A glutamate on one of the target's helices holds its negative charge right beside a greasy patch of methionine, leucine and isoleucine. It belongs to an anti-anti-sigma factor from Gammaproteobacteria, possibly a single domain of that protein, and it faces an 85-residue helical minibinder. All structures and outcomes here are computed, with predicted interface scores standing in for measured affinities.

The target sequence: MKGRILTARLDDVEYINFIGVVRYSDCSGLEAYINQLFQSPKGVNEIAINLENADMLDSTALGLLARISIEFKKATDKQPVIFVKKGELAHILRRVCFDQVFRIVTSQQNKSDLETTQNLNFIELASVHVDENKVLESVLLAHKNLADISKDNLHFYTDISKVLAK

The starting binder sequence: NRRKKFLENAKDFLKTDKKEYKKLYGKVPTLASILAKASIFFMKILYEVFKDDDDDDDDDDIELLEELLEEAKENFKEFREARKQ

Structure prediction before any mutation:
């Protein structure tokens, strides 16, 4: 299933929903949204990331989530919340050290702790492919952000950056 | 079941990525190589997640992930070698 990313704001809380299989090619709108979110004079108080309808995220998508945690911690001294079903995706999040930088809430697959958000006016972020050199920059930055959240992730950037040599 | 569906998604994920990397190679070969390298790391994460899961002794699932990891490594090698030419 093609990945979709949707956002909504209610009061001072930002909600970001990931749906399906999200790849680097689905993330161009998310990167722009993150830039706008943390540059806005209105600020942000809480961020809730819903992964309960996501099937899989690639390492670039994970790197953008890592960027959200870094920027939110810098702006508010808080951790964003991730909602995720018990299972393989939750284990992936722990394997990439997201438990160090997010508050991870797992739920049983039959129920959702975010039921009230289903009534919000979500806006879908663009998944349109942009200039390939800009995509390259985004992919590199995402992997750097994965490395920045924990020493255990350092190889995500150091090994990939070596591909640039030659 | 849930694990089988996840493994099917991982297989389709890598297949789709290879098709996209071939298209990118004609425009930005460096990007195709970097994405192929990133696929290796992602498949390794999946392998480690399944290997640490104590819920079954199904060697077929681990073998599939090992095959996907090797395929990701071969894809990177293919794009790296093509880039040098």
């Amino acid at each position: 299933m093609k990945g979709r990313i949707l956002t909504a704001r209610l009061d001072d809380v930002e909600y970001i929903n990931f749906i399906g299989v999200v790849r680097y090619s689905d993330c161009s709108g998310l990167e722009a949204y993150i830039n706008q979110l943390f540059q806005s004079p209105k600020g942000v108080n809480e961020i809730a990331i819903n992964l309960e309808n996501a099937d899989m995220l690639d390492s670039t998508a994970l790197g953008l989530l890592a960027r959200i945690s870094i920027e939110f911690k810098k702006a508010t001294d808080k951790q964003p919340v991730i909602f995720v079903k018990k299972g393989e995706l939750a284990h992936i999040l722990r394997r990439v050290c997201f438990d160090q930088v997010f508050r991870i809430v797992t739920s049983q697959q039959n129920k959702s702790d975010l039921e009230t958000t289903q009534n919000l006016n979500f806006i879908e972020l663009a998944s349109v492919h942009v200039d390939e050199n800009k995509v390259l920059e985004s992919v590199l930055l995402a992997h750097k952000n994965l490395a920045d959240i924990s020493k255990d992730n350092l190889h995500f950037y150091t090994d990939i950056s070596k591909v640039l040599a030659k | 079941n849930r694990r089988k569906k996840f493994l099917e998604n991982a297989k389709d994920f890598l297949k789709t990525d290879k098709k996209e990397y071939k298209k990118l190679y004609g425009k930005v070969p460096t990007l195709a190589s970097i994405l192929a390298k990133a696929s290796i790391f992602f498949m390794k994460i999946l392998y480690e997640v399944f290997k640490d899961d104590d819920d079954d002794d199904d060697d077929d699932d681990i073998e599939l992930l090992e095959e996907l990891l090797e395929e990701a490594k071969e894809n990177f090698k293919e794009f790296r070698e093509a880039r040098k030419q």

The glutamate is the target's E88, and the patch includes M56, L57 and I92. The binder's first helix runs from there toward the target's R23. Its second helix crosses the patch and extends to the target helices that carry E132 through L140 and F156 through L164. Each design is compared with the template, the best binder so far, which is initially the starting sequence.

## Design 1: positions 31 and 83

The mutations are L to E at position 31 and R to Y at position 83. The binder's L31, in the second helix, rests against the target's E132, V135 and L136. Its R83, in the third helix, hydrogen-bonds to the backbone of the target's V163.

The pair is predicted to be severely damaging, and the binder cannot be placed reliably. A carboxylate among hydrophobic side chains and next to the target's E132 is a plausible cause, though the loss of the arginine may contribute. The template is unchanged.

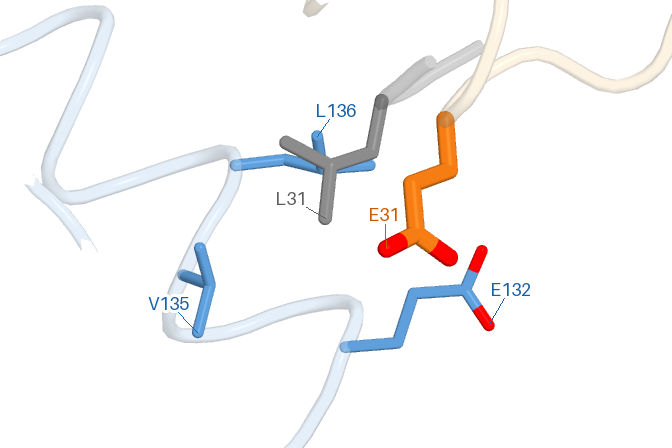
L to E at binder position 31 beside the target's E132, V135 and L136, with the old side chain gray, the new one orange and target residues blue. Dashes in these pictures mark polar contacts in a single prediction; a bond that most other predictions lack is treated as absent in the text.

## Design 2: position 53

The mutation is D to N at position 53, in the loop after the second helix. The aspartate lies near the target's E88, bringing like charges together.

The change is predicted to be tolerated, with essentially the same score. N53 only grazes the target's H91. Removing the repulsion apparently counts for little by itself, and the mutation is not kept.

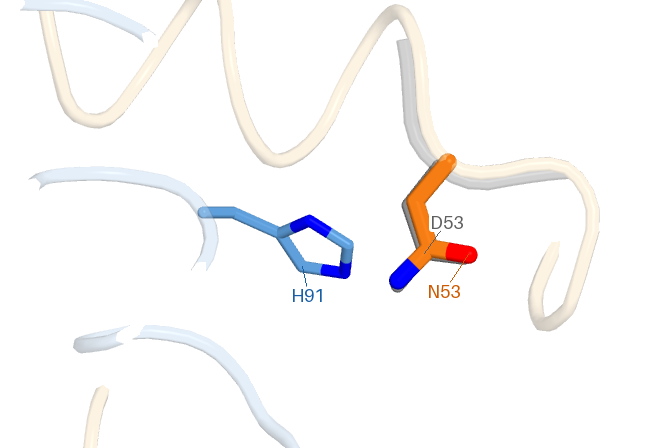
D to N at binder position 53, with the target's H91.

## Design 3: positions 27 and 38

This design combines K to W at position 27 with A to H at position 38. The binder's K27 forms a salt bridge with the target's E132, while its A38 just reaches the target's S59, H143 and I160.

Predicted affinity is far lower, and no dependable binding mode emerges. Histidine may be too large for the space around the alanine, and tryptophan cannot make the salt bridge. Either could be responsible, and both are dropped.

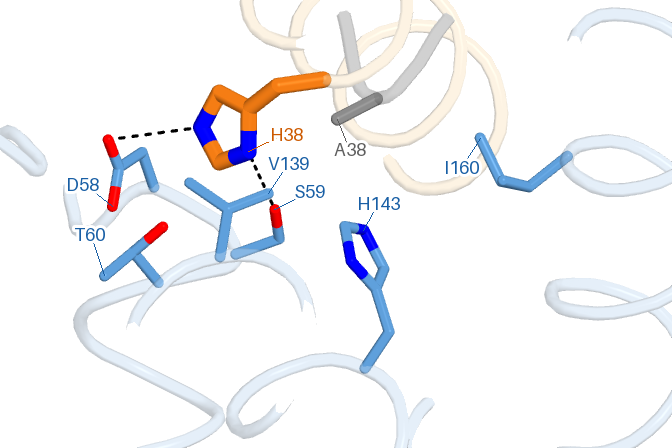
A to H at binder position 38, among target residues including S59, H143 and I160.

## Design 4: position 33

The mutation is S to A at position 33, where the serine of the second helix brushes the target's V163.

The modelled interaction holds steady. Alanine makes the same faint contact, and elsewhere the binder's L24 meets the target's Y24. The hydroxyl seems dispensable, but the template keeps it.

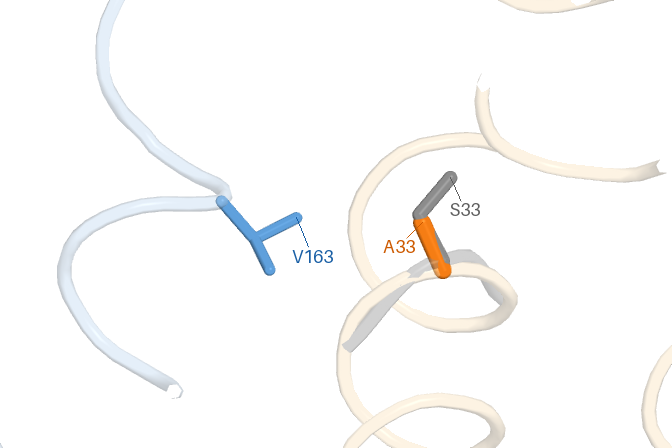
S to A at binder position 33, next to the target's V163.

## Design 5: position 35

Here the mutation is L to G at position 35. This leucine of the second helix lies against the target's Y24 and V139.

The design is far inferior by the score, with no trustworthy placement of the binder, and is discarded. Glycine removes the hydrophobic side chain and also tends to destabilize helices, so the loss may reflect both poorer packing and a looser fold.

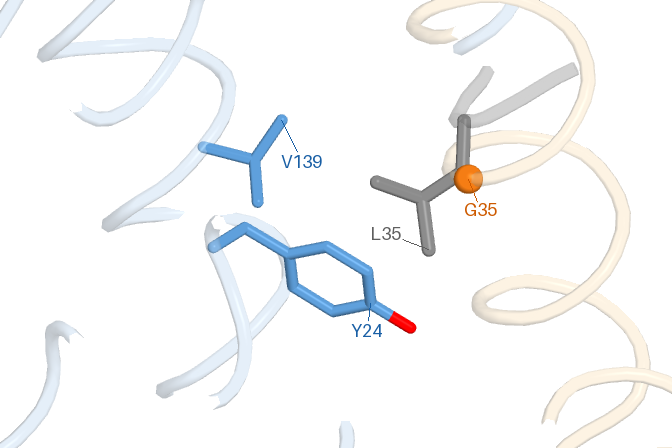
L to G at binder position 35, with the target's Y24 and V139.

## Design 6: positions 53 and 57

D to N at position 53 returns, together with D to Y at position 57 in the same loop. The binder's D53 is near the target's E88, and its D57 has no lasting contact with the target.

The modelled interaction gets stronger, and this design becomes the template. The binder's Y57 hydrogen-bonds to the target's E88 and lies against both E88 and H91, while N53 settles on H91. Since N53 alone makes no difference, the tyrosine probably supplies the gain, possibly with help from the asparagine. Its hydroxyl can donate a hydrogen bond to the carboxylate while its ring covers the neighbouring surface.

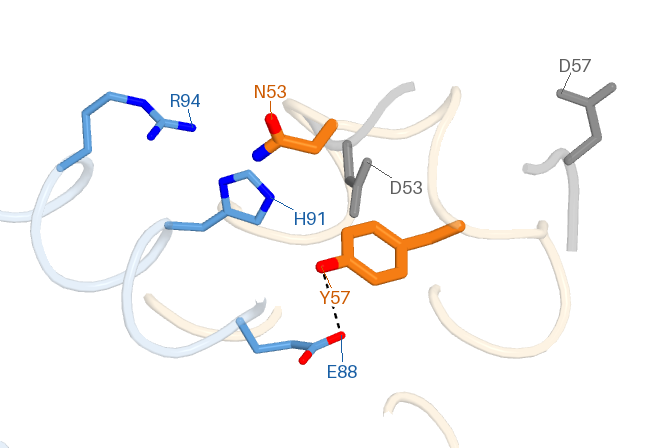
D to Y at binder position 57 and D to N at position 53, with the old binder overlaid on the new pose near the target's E88, H91 and R94.

## Design 7: positions 57 and 64

The mutations are Y to D at position 57 and L to I at position 64. The tyrosine engages the target's E88 and H91, whereas the leucine, in the third helix, makes no stable target contact.

Predicted affinity is lower, so the template stands. Neither D57 nor I64 keeps contact with the target. Losing the tyrosine's interactions is the likely reason, consistent with the previous design, although an effect of isoleucine on the fold cannot be excluded.

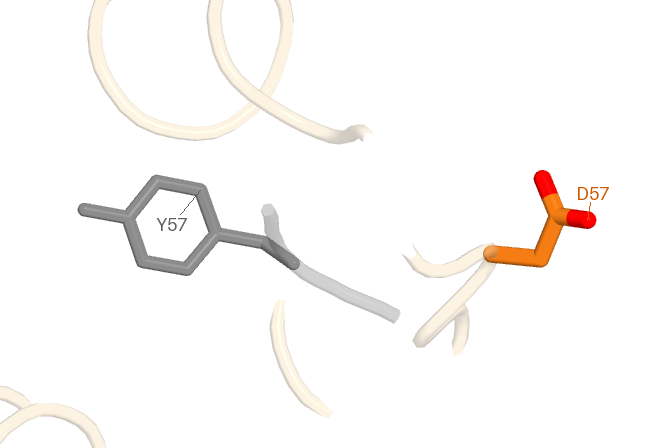
Y to D at binder position 57, with the old binder overlaid on the new pose and no target residue near enough to draw.

## Design 8: position 50

The mutation is F to Q at position 50, near the end of the second helix, where the ring leans on the target's E88.

This is predicted to be highly damaging and is not kept. The binder adopts a different pose, in which Q50 skims the target's C97. The phenylalanine may help fix the binder's orientation in a way that a flexible polar side chain cannot.

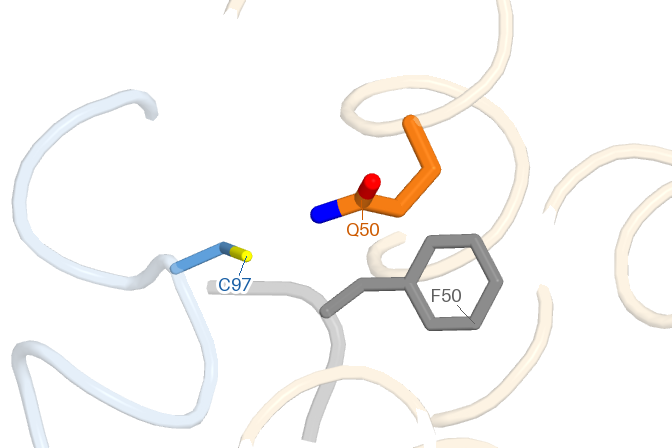
F to Q at binder position 50, with the old binder overlaid on the new pose beside the target's C97.

## Design 9: positions 48 and 83

This design pairs E to Q at position 48 with R to Q at position 83. The binder's E48 lies along the target's R95 and forms a salt bridge with it. In this template, R83 only grazes the target's V163 and K166.

By the score the design is level with the template, which stays. Q48 still lies along the target's R95, now with a hydrogen bond, and Q83 brushes V163. The binder's R80 also gains contact with V163, including a hydrogen bond to its backbone. A neutral polar partner seems adequate for R95, though that extra contact could mask a small loss.

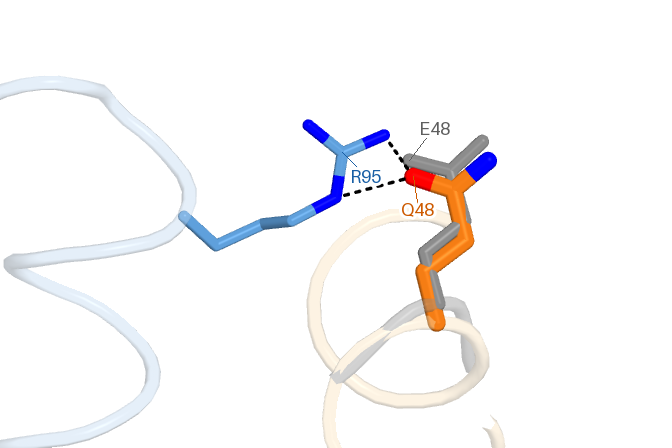
E to Q at binder position 48, beside the target's R95.

## Design 10: positions 42 and 48

The mutations are F to W at position 42 and E to F at position 48. The binder's F42 sits on the target's M56, L57 and D58, and its E48 pairs with the target's R95.

The modelled interaction gets weaker, and neither mutation is retained. W42 keeps the old contacts and adds the target's I92, and the binder's N9 reaches the target's M56. F48 lies against R95 but offers neither a salt bridge nor a side-chain hydrogen bond. That loss, or crowding by the tryptophan, may outweigh the added packing.

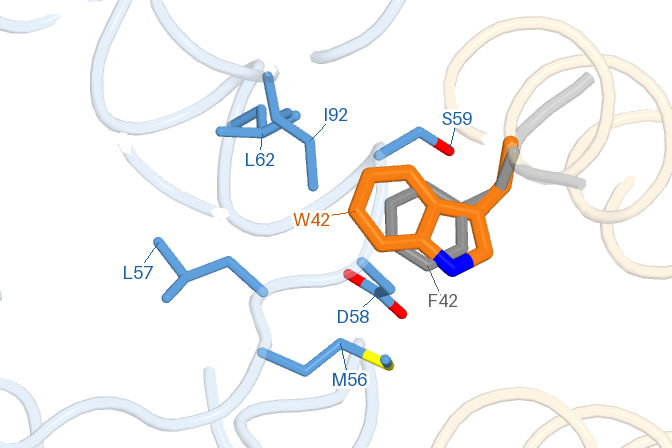
F to W at binder position 42, among target residues including M56, L57, D58 and I92.

## Design 11: positions 31 and 57

L to F at position 31 comes with Y to H at position 57. The leucine contacts the target's E132, V135 and L136, and the tyrosine contacts its E88 and H91.

Predicted affinity is much lower, and the template remains. F31 loses the target's L136, while H57 keeps the hydrogen bond to E88 without the packing. The binder's N53 gains a hydrogen bond to the target's H91, but its F13 and V28 part from the target's V21 and E132, respectively. Both new rings appear to fit less closely, and their effects cannot be separated.

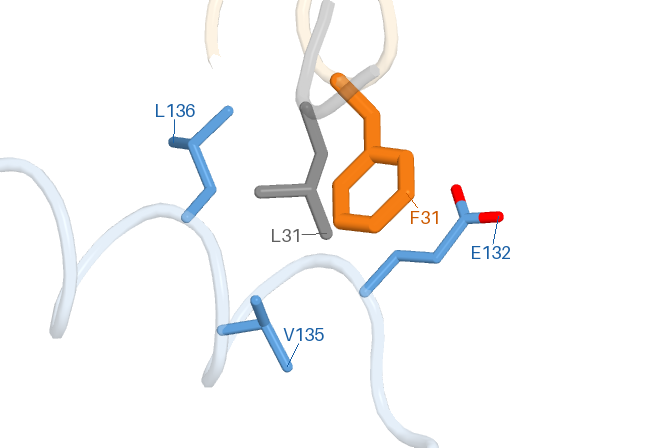
L to F at binder position 31, with the target's E132, V135 and L136.

## Design 12: position 6

The mutation is F to Y at position 6, in the first helix. The phenylalanine nestles against the target's M56, E88 and I92.

The design is inferior by the score and is set aside. Y6 touches the same residues, but the binder's Y57 no longer lies against the target's E88. The added hydroxyl gains no hydrogen bond to the target, so it may be costly to bury or may disturb the arrangement around the glutamate.

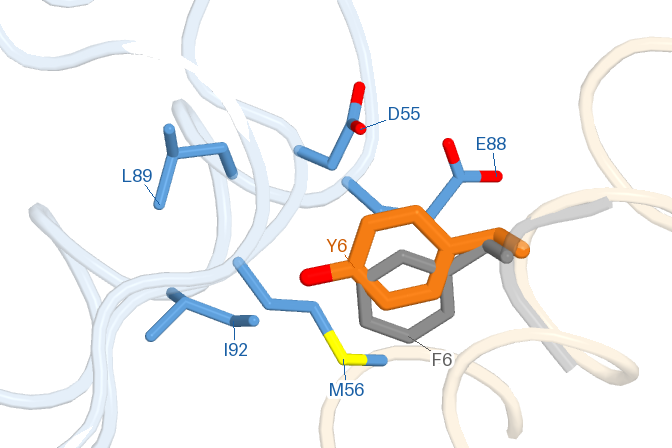
F to Y at binder position 6, among target residues including M56, E88 and I92.

## Design 13: positions 41 and 53

The mutations are F to W at position 41 and N to Y at position 53. In the template, the binder's F41 rests on the target's F156, and its N53 on the target's H91.

The combination is predicted to be damaging, so it is dropped. W41 spreads over the target's H155, F156 and D159, hydrogen-bonding to D159, and Y53 stays on H91. However, the binder's Y57 loses both its packing and its hydrogen bond with the target's E88. Either bulkier residue could have displaced it, and the new contacts apparently do not compensate.

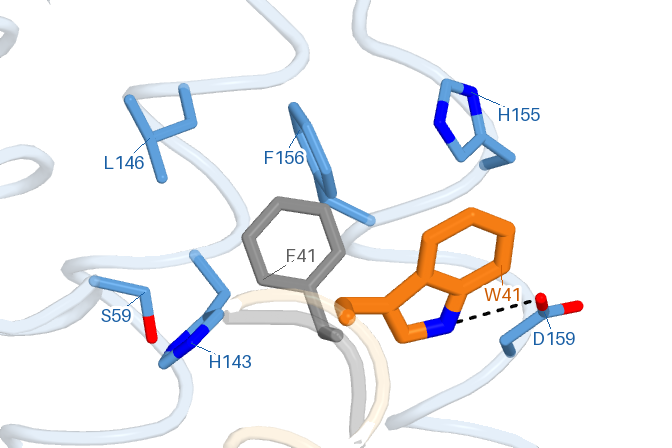
F to W at binder position 41, near target residues including H155, F156 and D159.

## Design 14: positions 34 and 41

This design has I to F at position 34 and F to Y at position 41. The binder's I34 is tucked among the target's L136, L140, I160, V163 and L164, and its F41 touches the target's F156.

The modelled interaction gets much weaker, and the template is retained. F34 keeps the target's L140 and V163 but trades the rest for V139 and H143. Y41 leaves F156 for H155 and D159, with a hydrogen bond to D159. Elsewhere, the binder's L31 and I45 lose the target's E132 and I92, respectively, and its R2 nears the like-charged K85 of the target. The larger side chains may shift the second helix out of its seat.

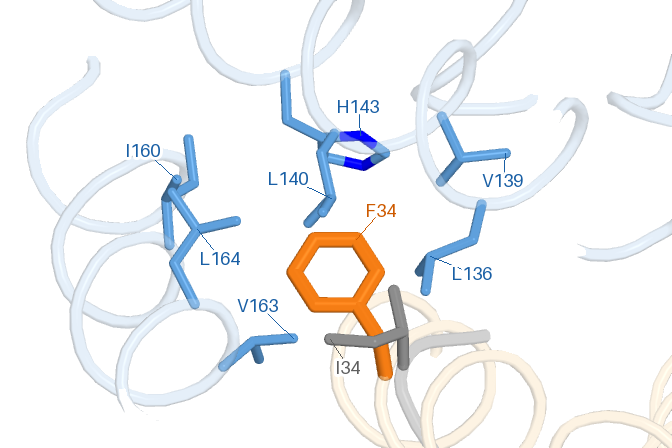
I to F at binder position 34, among target residues including L136, L140, I160 and V163.

## Design 15: positions 6 and 13

Both mutations are in the first helix: F to H at position 6 and F to Y at position 13. The binder's F6 contacts the target's M56, E88 and I92, while its F13 covers the target's V21, R23, M56 and D58.

The score marks this design as far inferior, and it is not kept. H6 retains only the target's E88. Y13 gains a hydrogen bond to D58 but loses V21. As with tyrosine at position 6, more polar rings seem poorly suited to this surface, although the share of each mutation is unknown.

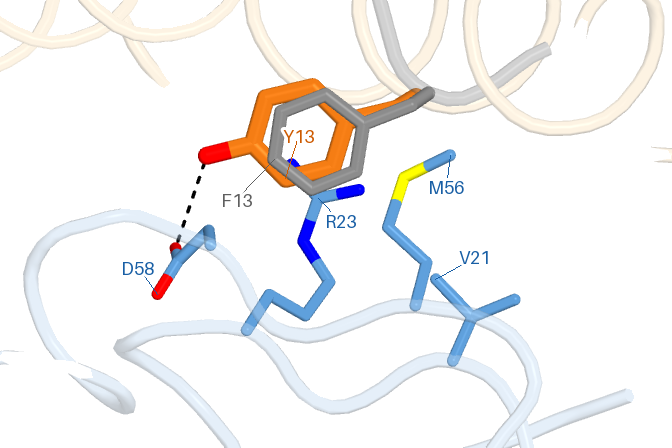
F to Y at binder position 13, with the target's V21, R23, M56 and D58.

## Design 16: position 37

The mutation is K to Y at position 37, where the lysine stretches along the target's D159, I160 and V163.

It is predicted to be tolerated without benefit, so the template keeps its lysine. Y37 touches the same residues, and the binder's R80 moves near the like-charged K166 of the target. The lysine probably contributes mainly through its hydrocarbon chain, which a ring can replace.

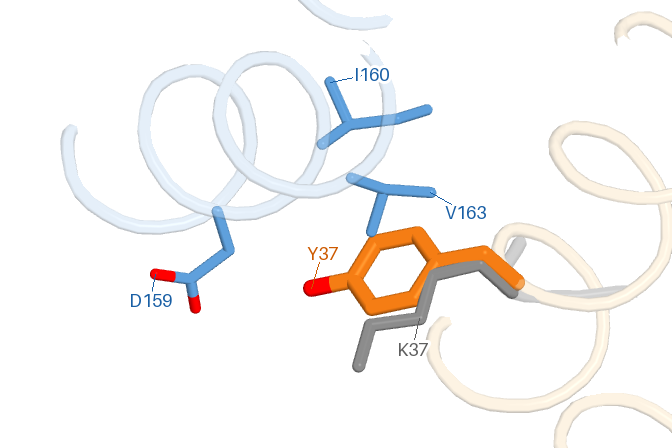
K to Y at binder position 37, along the target's D159, I160 and V163.

## Design 17: position 41

The mutation is F to I at position 41, where the ring of the phenylalanine meets the target's F156.

The change is predicted to be advantageous and enters the template. I41 keeps F156 and also reaches the target's H143 and I160. The binder's I34 exchanges the target's L140 for V139, while its L35 and I45 lose the target's V139 and I92, respectively. A compact, branched side chain probably settles into this recess better than a ring does. That fits the earlier tryptophan and tyrosine, which reach toward H155 and D159 instead, though neither is tested alone.

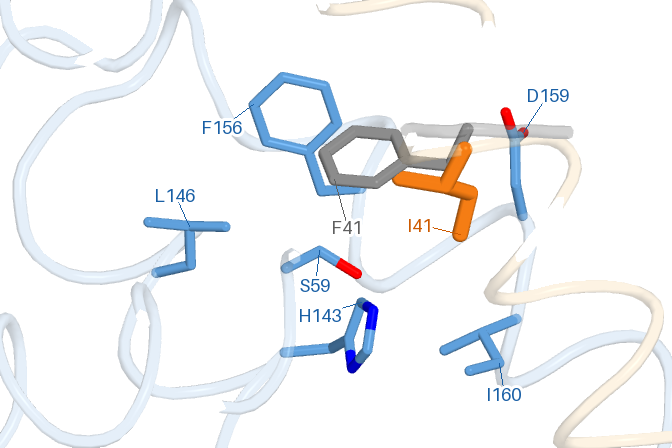
F to I at binder position 41, among target residues including H143, F156 and I160.

## What the target wants

The best design carries D to N at position 53, D to Y at position 57 and F to I at position 41. Its predicted affinity is far higher than that of the starting binder, and its interface is modelled with confidence.

Its sequence: NRRKKFLENAKDFLKTDKKEYKKLYGKVPTLASILAKASIIFMKILYEVFKDNDDDYDDDDIELLEELLEEAKENFKEFREARKQ

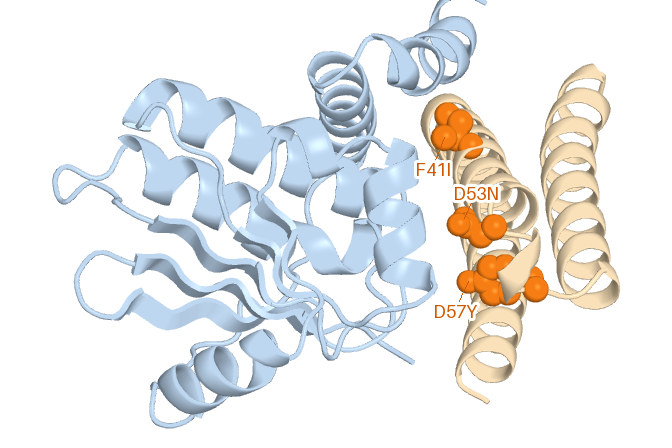
The final complex, with the target pale blue, the binder pale orange and the side chains that differ from the start as orange spheres.

Around the target's E88, the predictions favor aromatic packing with a well-placed hydrogen bond donor. That means phenylalanine at binder positions 6 and 50 and tyrosine at 57, accompanied by asparagine at 53. The binder's F13 and F42 cover the stretch from the target's M56 to D58, and no design that alters them does better.

Along the second helix, the predictions favor aliphatic side chains: leucine at 31 and 35, and isoleucine at 34 and 41. The evidence is direct for 35 and 41, but comes from paired mutations for 31 and 34. Position 48 appears to want a polar partner for the target's R95, either glutamate or glutamine, while 33 and 37 tolerate the substitutions tried.

The predictions argue against glycine at 35, glutamine at 50 and polar rings at 6. With less certainty, they also argue against a negative charge at 31, bulky rings at 31, 34, 38 or 41, and anything that pulls the binder's Y57 away from the target's E88.